The site addressed here, on a TetR/AcrR family transcriptional regulator from Nocardioides, offers little exposed hydrocarbon and a great deal of charge. A small nonpolar patch lies among helices rich in aspartate and glutamate, with arginines at the margins. A binder must cover that patch while compensating the charged groups it draws out of water.

Target sequence: MPGPSQPYHHGNLRPVLVDTAVELARSTGPDGVVLREVARRAGVSHNAAYRHFADRAALLEEVSDRAYDDLETAMRERIATVRERDPRARAVARLRETGRAYVAFALAEPGLFATAFTSPAGSPPHSATEELTGPYLVLNTVLDELVDCGALSPELRQGADVGCWAMVHGFAELVGTGPLRQVPAEVREVLLESVLDLVHRGLLGDLGVIGSLPG

Starting binder, 71 residues: MSRRERERALRRLERAFERIFRYFMRLVAERAEELGLDPGSPEDVERVAALYPSLLAKMRRFFVQFAALRR

Every structure and outcome below comes from computation, and none has been measured in an assay.

In the starting model, the binder's first helix runs along the target: L13 and A16 meet target L132, I20 meets L137, and Y23 lies against T141 and V142 while hydrogen bonding to E145. Binder R19 pairs with target E72, and binder E30 and E34 with target R90. The third helix brings binder P53, S54 and L55 to target D148, K58 to E131 and D144, and F62 to L132 and L137. This design is the initial running best, and each mutant is built on and compared with the running best of the moment.

F24L is predicted to diminish binding sharply, leaving no reliably placed complex. Binder F24 has no stable contact with the target, so the interface does not explain the loss. The aromatic ring may support the binder's own fold.

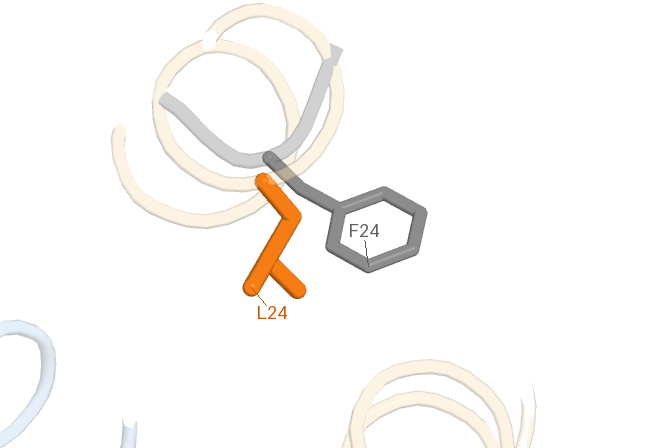
F24L overlaid on the earlier pose, with no target residue close enough to draw; close-ups show old side chains in gray, new ones in orange and target residues in blue. The close-ups each come from a single predicted structure, whose polar contacts are dashed; the description keeps to bonds found in a majority of the models.

For L55V/F62I, predicted binding is greatly diminished and the docking becomes uncertain. Binder L55 lies against target T141, D144 and E145, while F62 covers E131, L132 and L137. Both replacements are smaller and β-branched, so they may reach less far and suit the helix less well; their shares cannot be separated.

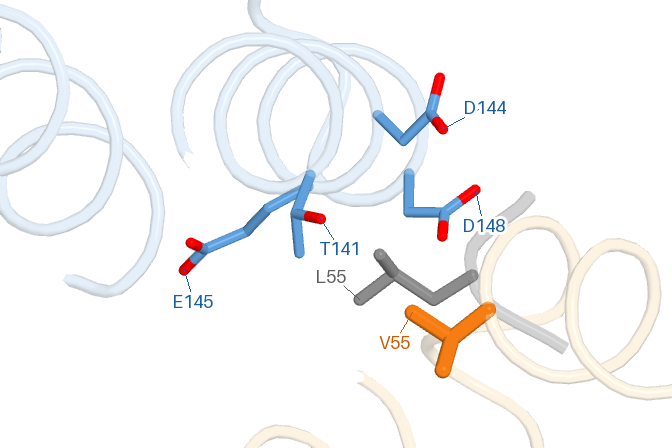
L55V overlaid on the earlier pose, with target T141, D144, E145 and D148.

R19N/L55E is predicted to diminish binding severely, with no dependable binding geometry. Asparagine cannot reproduce the salt bridge from binder R19 to target E72. Glutamate at 55 would sit among target D144, E145 and D148, where repulsion is plausible.

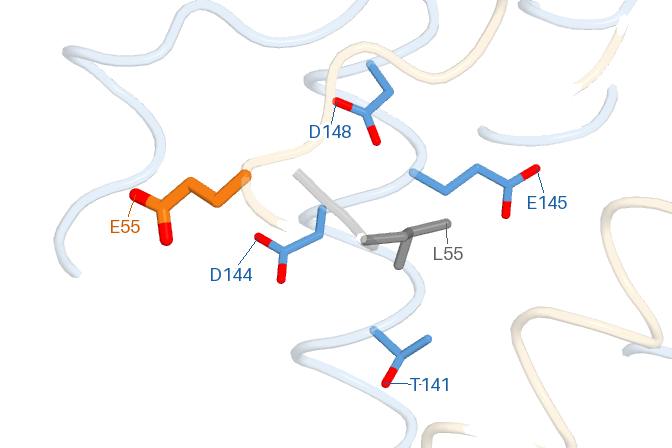
L55E overlaid on the earlier pose, with target T141, D144, E145 and D148.

With E30K/P53G, predicted binding diminishes steeply and the binder has no settled position. Binder E30 forms salt bridges with target R90 and R94, which lysine would be expected to repel. Glycine removes the proline ring that rests against target D148 and may loosen the start of the third helix. Either could be responsible.

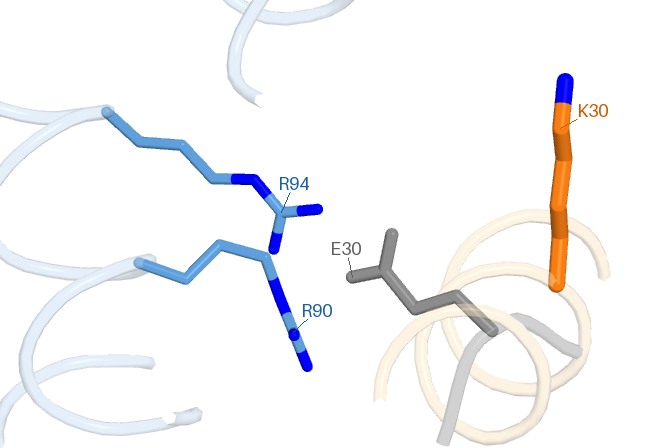
E30K overlaid on the earlier pose, with target R90 and R94.

L27V/K58R is predicted to boost binding and becomes the running best. Binder V27 touches target E145 as leucine did. R58 retains lysine's salt bridge to D144, its contact with N140 and its proximity to the like-charged R157; it gains T141 but gives up the pairing with E131, which binder F62 also leaves. The broad guanidinium group may fit this surface better, although neither substitution is tested alone.

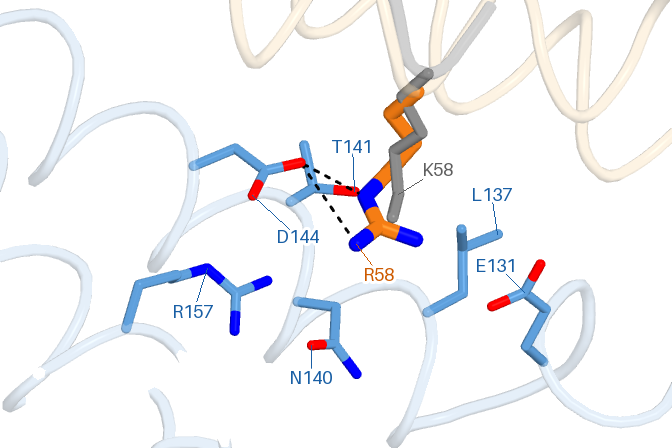
K58R with target E131, L137, N140, T141, D144 and R157.

L51I/R58H is predicted to diminish binding greatly, and the complex is no longer well defined. Binder L51 only grazes target D148. Histidine at 58 is shorter than arginine and mostly neutral, so it probably cannot sustain the salt bridge to target D144, though isoleucine may also contribute.

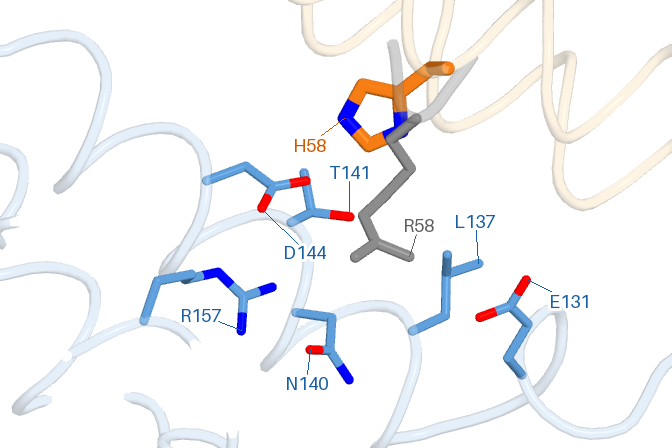
R58H overlaid on the earlier pose, with target E131, N140, T141, D144 and R157.

E34P/L55K strongly diminishes predicted binding and yields no trustworthy docking. Proline removes the charge that pairs binder E34 with target R90 and may distort the first helix. Lysine at 55 might seem to complement the nearby target acids, but it replaces a branched nonpolar side chain with a charge that is costly to bury.

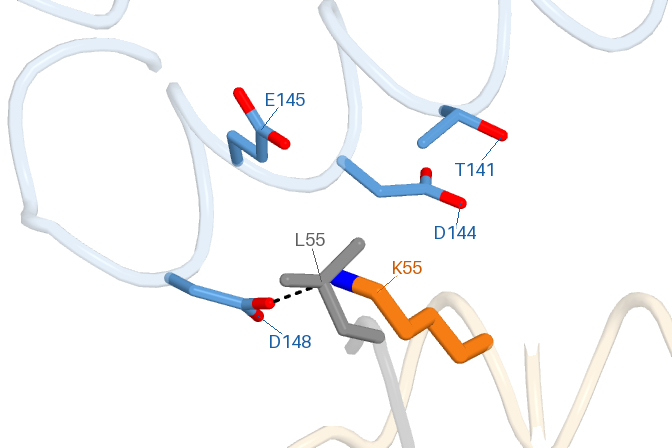
L55K with target T141, D144, E145 and D148.

R12M/L55W is predicted to diminish binding markedly, leaving the binder's placement unresolved. Binder R12 merely brushes target D65 and T133, whereas L55 is closely surrounded, so an oversized indole is the likelier cause. Taken together, the mutants at 55 suggest a need for leucine's size and shape, though each carries a second substitution.

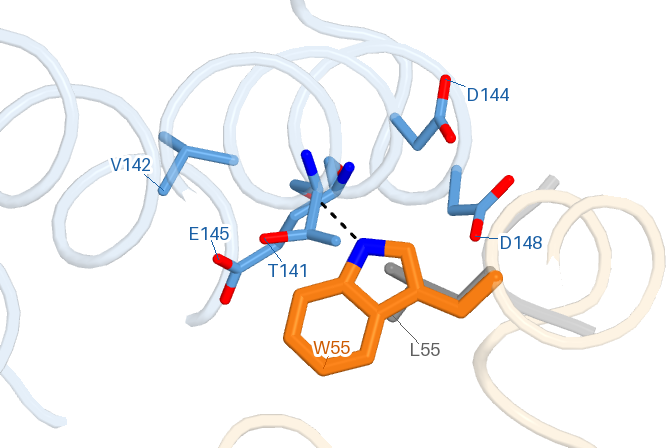
L55W with target T141, V142, D144, E145 and D148.

For Y23S/R58K, predicted binding is heavily diminished and no convincing complex forms. Binder Y23 spans target R94, T141, V142 and E145, a surface serine is too small to cover. Because lysine at 58 was compatible with docking in the starting design, suspicion falls mainly on the missing tyrosine.

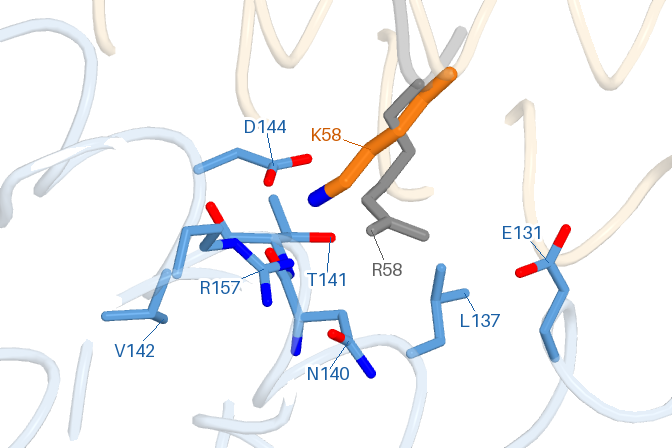
R58K overlaid on the earlier pose, with target E131, N140, T141, D144 and R157.

S54R is predicted to diminish binding drastically, with no reliable arrangement of the two chains. Binder S54 touches target D144 and hydrogen bonds to D148, both directly and through the backbone. A short hydroxyl side chain seems better suited to holding that carboxylate at a helix start than a long cation.

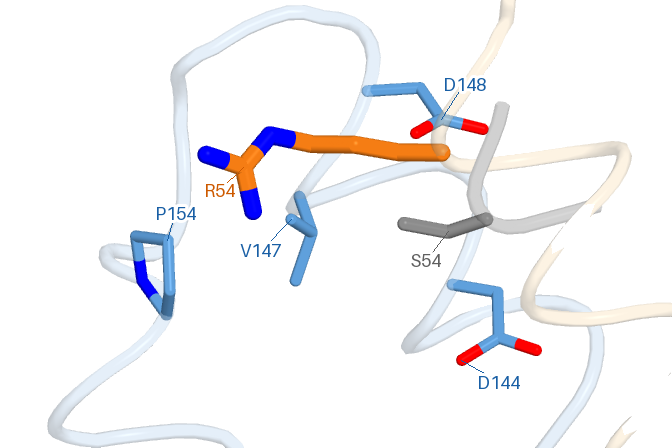
S54R overlaid on the earlier pose, with target D144, V147, D148 and P154.

R26K/F62Y leaves predicted binding essentially unchanged and is not carried forward. Binder K26 loses arginine's contact and backbone hydrogen bond with target A80, while staying near R94. Y62 gives up target L137 but keeps L132 and hydrogen bonds to its backbone. These changes may offset one another, or each may matter little.

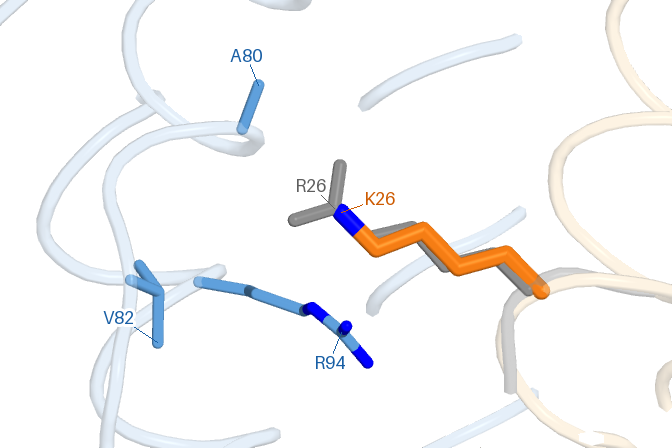
R26K with target A80, V82 and R94.

R19H is predicted to have little effect on binding, and the running best stands. The salt bridge from binder R19 to target E72 disappears, but so does its like-charge approach to R76, against which histidine now rests. Binder R12 also gains a pairing with target D69. The E72 bridge therefore appears replaceable.

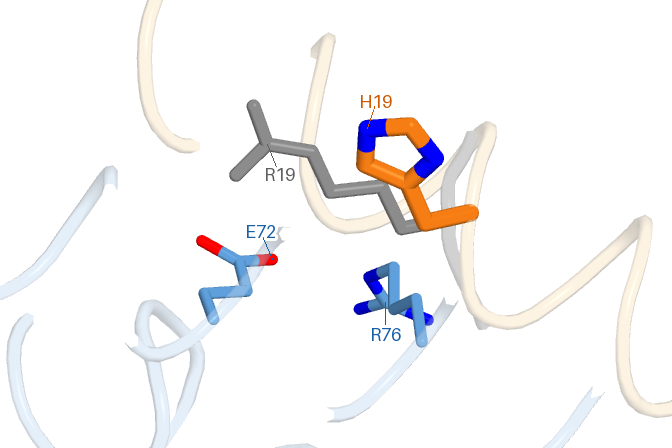
R19H with target E72 and R76.

Y23F/R26E is predicted to diminish binding substantially. Binder F23 still meets target R94, T141 and E145, but loses V142 and, lacking a hydroxyl, the hydrogen bond to E145. Binder V27 also leaves E145, and E26 makes no lasting target contact. Since R26K/F62Y shed the A80 contact without apparent cost, the missing hydroxyl is a reasonable suspect, although the charge reversal at 26 may matter too.

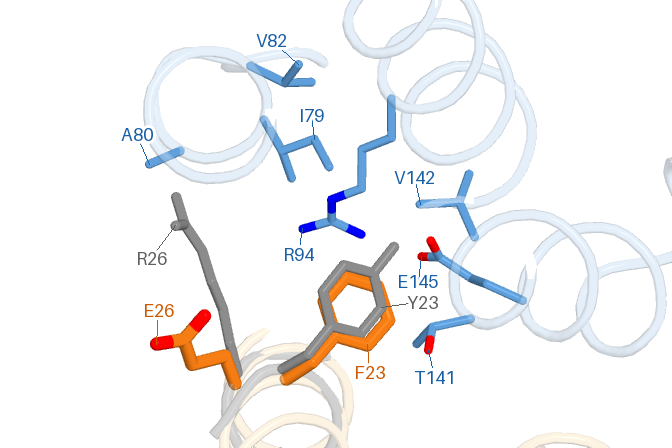
Y23F/R26E with target A80, R94, T141, V142 and E145.

L51M is predicted to boost binding and joins V27 and R58 in the running best. Methionine, like leucine, only skims target D148, so its own contacts do not explain the gain. Elsewhere, binder A16 reaches target T133, R61 reaches L132, and R19 is no longer close to R76, although R8 approaches the like-charged R14. A subtle adjustment of the binder's helices is possible.

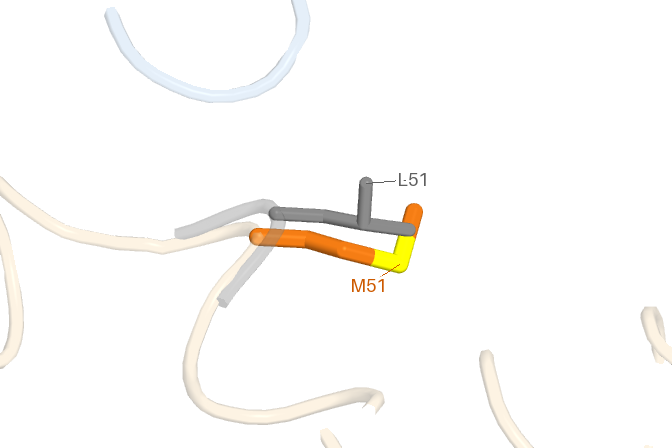
L51M, with no target residue close enough to draw.

With A9R/F66I, predicted binding holds roughly steady, and neither substitution is kept. Binder R9 adds a contact with target E130, while position 66 has no persistent target contact in either form. Binder R58, F62 and Q65 gain interactions with target E131, but I20 leaves L137, R58 leaves N140 and R61 leaves L132, suggesting an even trade.

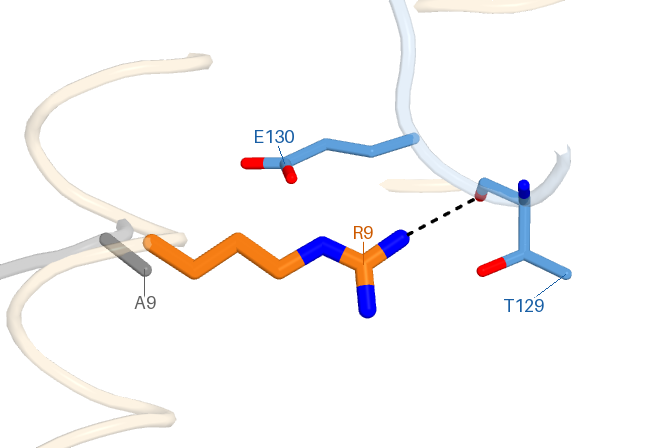
A9R with target T129 and E130.

R19N/S54H is predicted to diminish binding. Binder N19 exchanges the salt bridge to target E72 for a hydrogen bond and touches R76. H54 preserves the hydrogen bonds to D148 and adds V147, but binder I20 loses target T141 and R8 its pairing with E62. The bulkier ring may shift the binder, though the weaker link to E72 could also contribute.

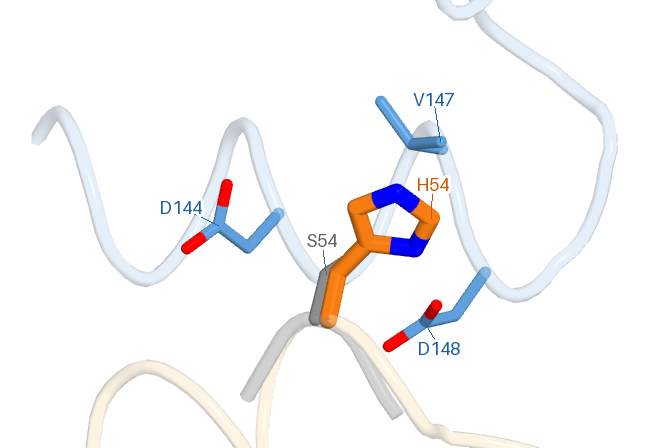
S54H with target D144, V147 and D148.

S54R, now on the M51 background, is again predicted to diminish binding sharply. Here a complex is resolved: binder R54 forms a salt bridge with target D144, touches V147 and keeps the backbone hydrogen bond to D148. However, serine's side-chain bond to D148 is lost and the new charge lies near target R157, which plausibly outweighs the added ion pair.

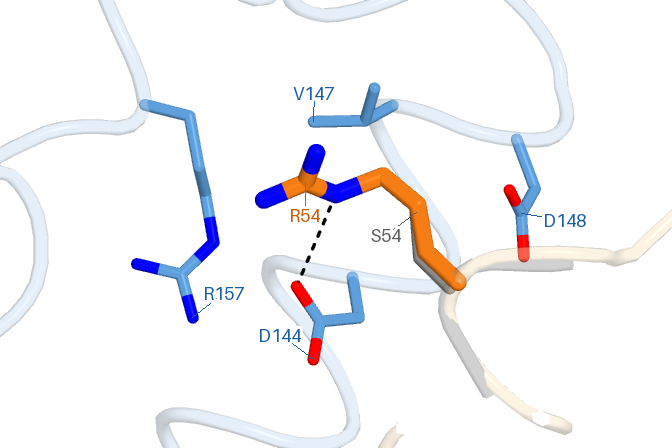
S54R with target D144, V147, D148 and R157.

R12G/P53L greatly diminishes predicted binding and leaves the docking undetermined. Binder R12 scarcely meets target T133, but glycine may weaken the first helix. Leucine removes the rigid proline beside target D148. Both mutants lacking P53 fare badly, which suggests a role for it without isolating one.

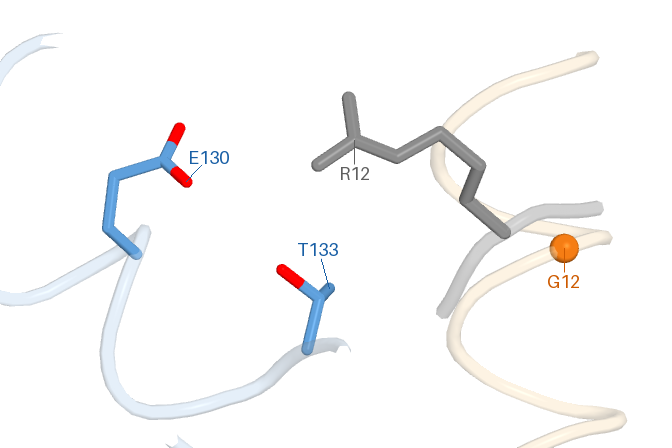
R12G overlaid on the earlier pose, with target E130 and T133.

The best design overall is L27V/L51M/K58R, which has a confidently modelled interface and is predicted to bind far better than the starting design.

Its sequence: MSRRERERALRRLERAFERIFRYFMRVVAERAEELGLDPGSPEDVERVAAMYPSLLARMRRFFVQFAALRR

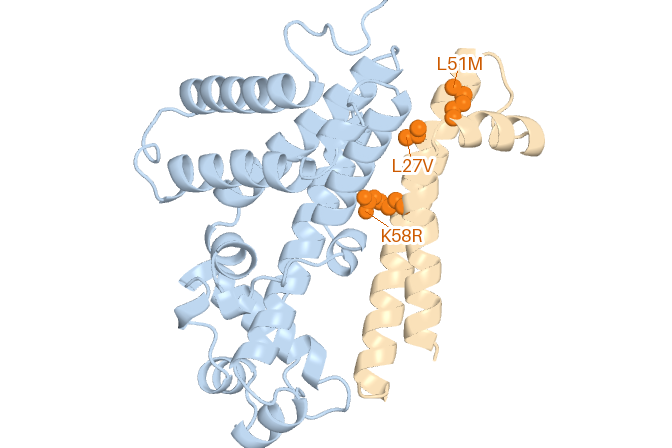
The whole final complex, with the target in pale blue, the binder in pale orange and the side chains changed by L27V/L51M/K58R as orange spheres.

The predictions favor a binder that fits closely around target T141, D144, E145 and D148. That means tyrosine at binder position 23 to cover T141 and V142 and hydrogen bond to E145, proline and serine at 53 and 54 to hold D148, leucine at 55, and arginine at 58 to pair with D144. Binder I20 and an aromatic residue at 62 cover the nonpolar patch at target L137 and L132, while glutamates at 30 and 34 complement target R90 and, for E30, R94. Much of this rests on paired substitutions; single substitutions support S54, F24 and M51, the latter two with little or no target contact. V27 accompanies a predicted gain, and positions 9, 19, 26 and 66 tolerate some change.

The predictions disfavor bulky or cationic residues at 54, charged or differently sized residues at 55, and loss of the ring at 24. Mutants that remove the hydroxyl at 23, reverse the charge at 30, or put glycine or proline into the first helix also fare poorly. On this acidic surface, an added positive charge is no assurance of better predicted binding.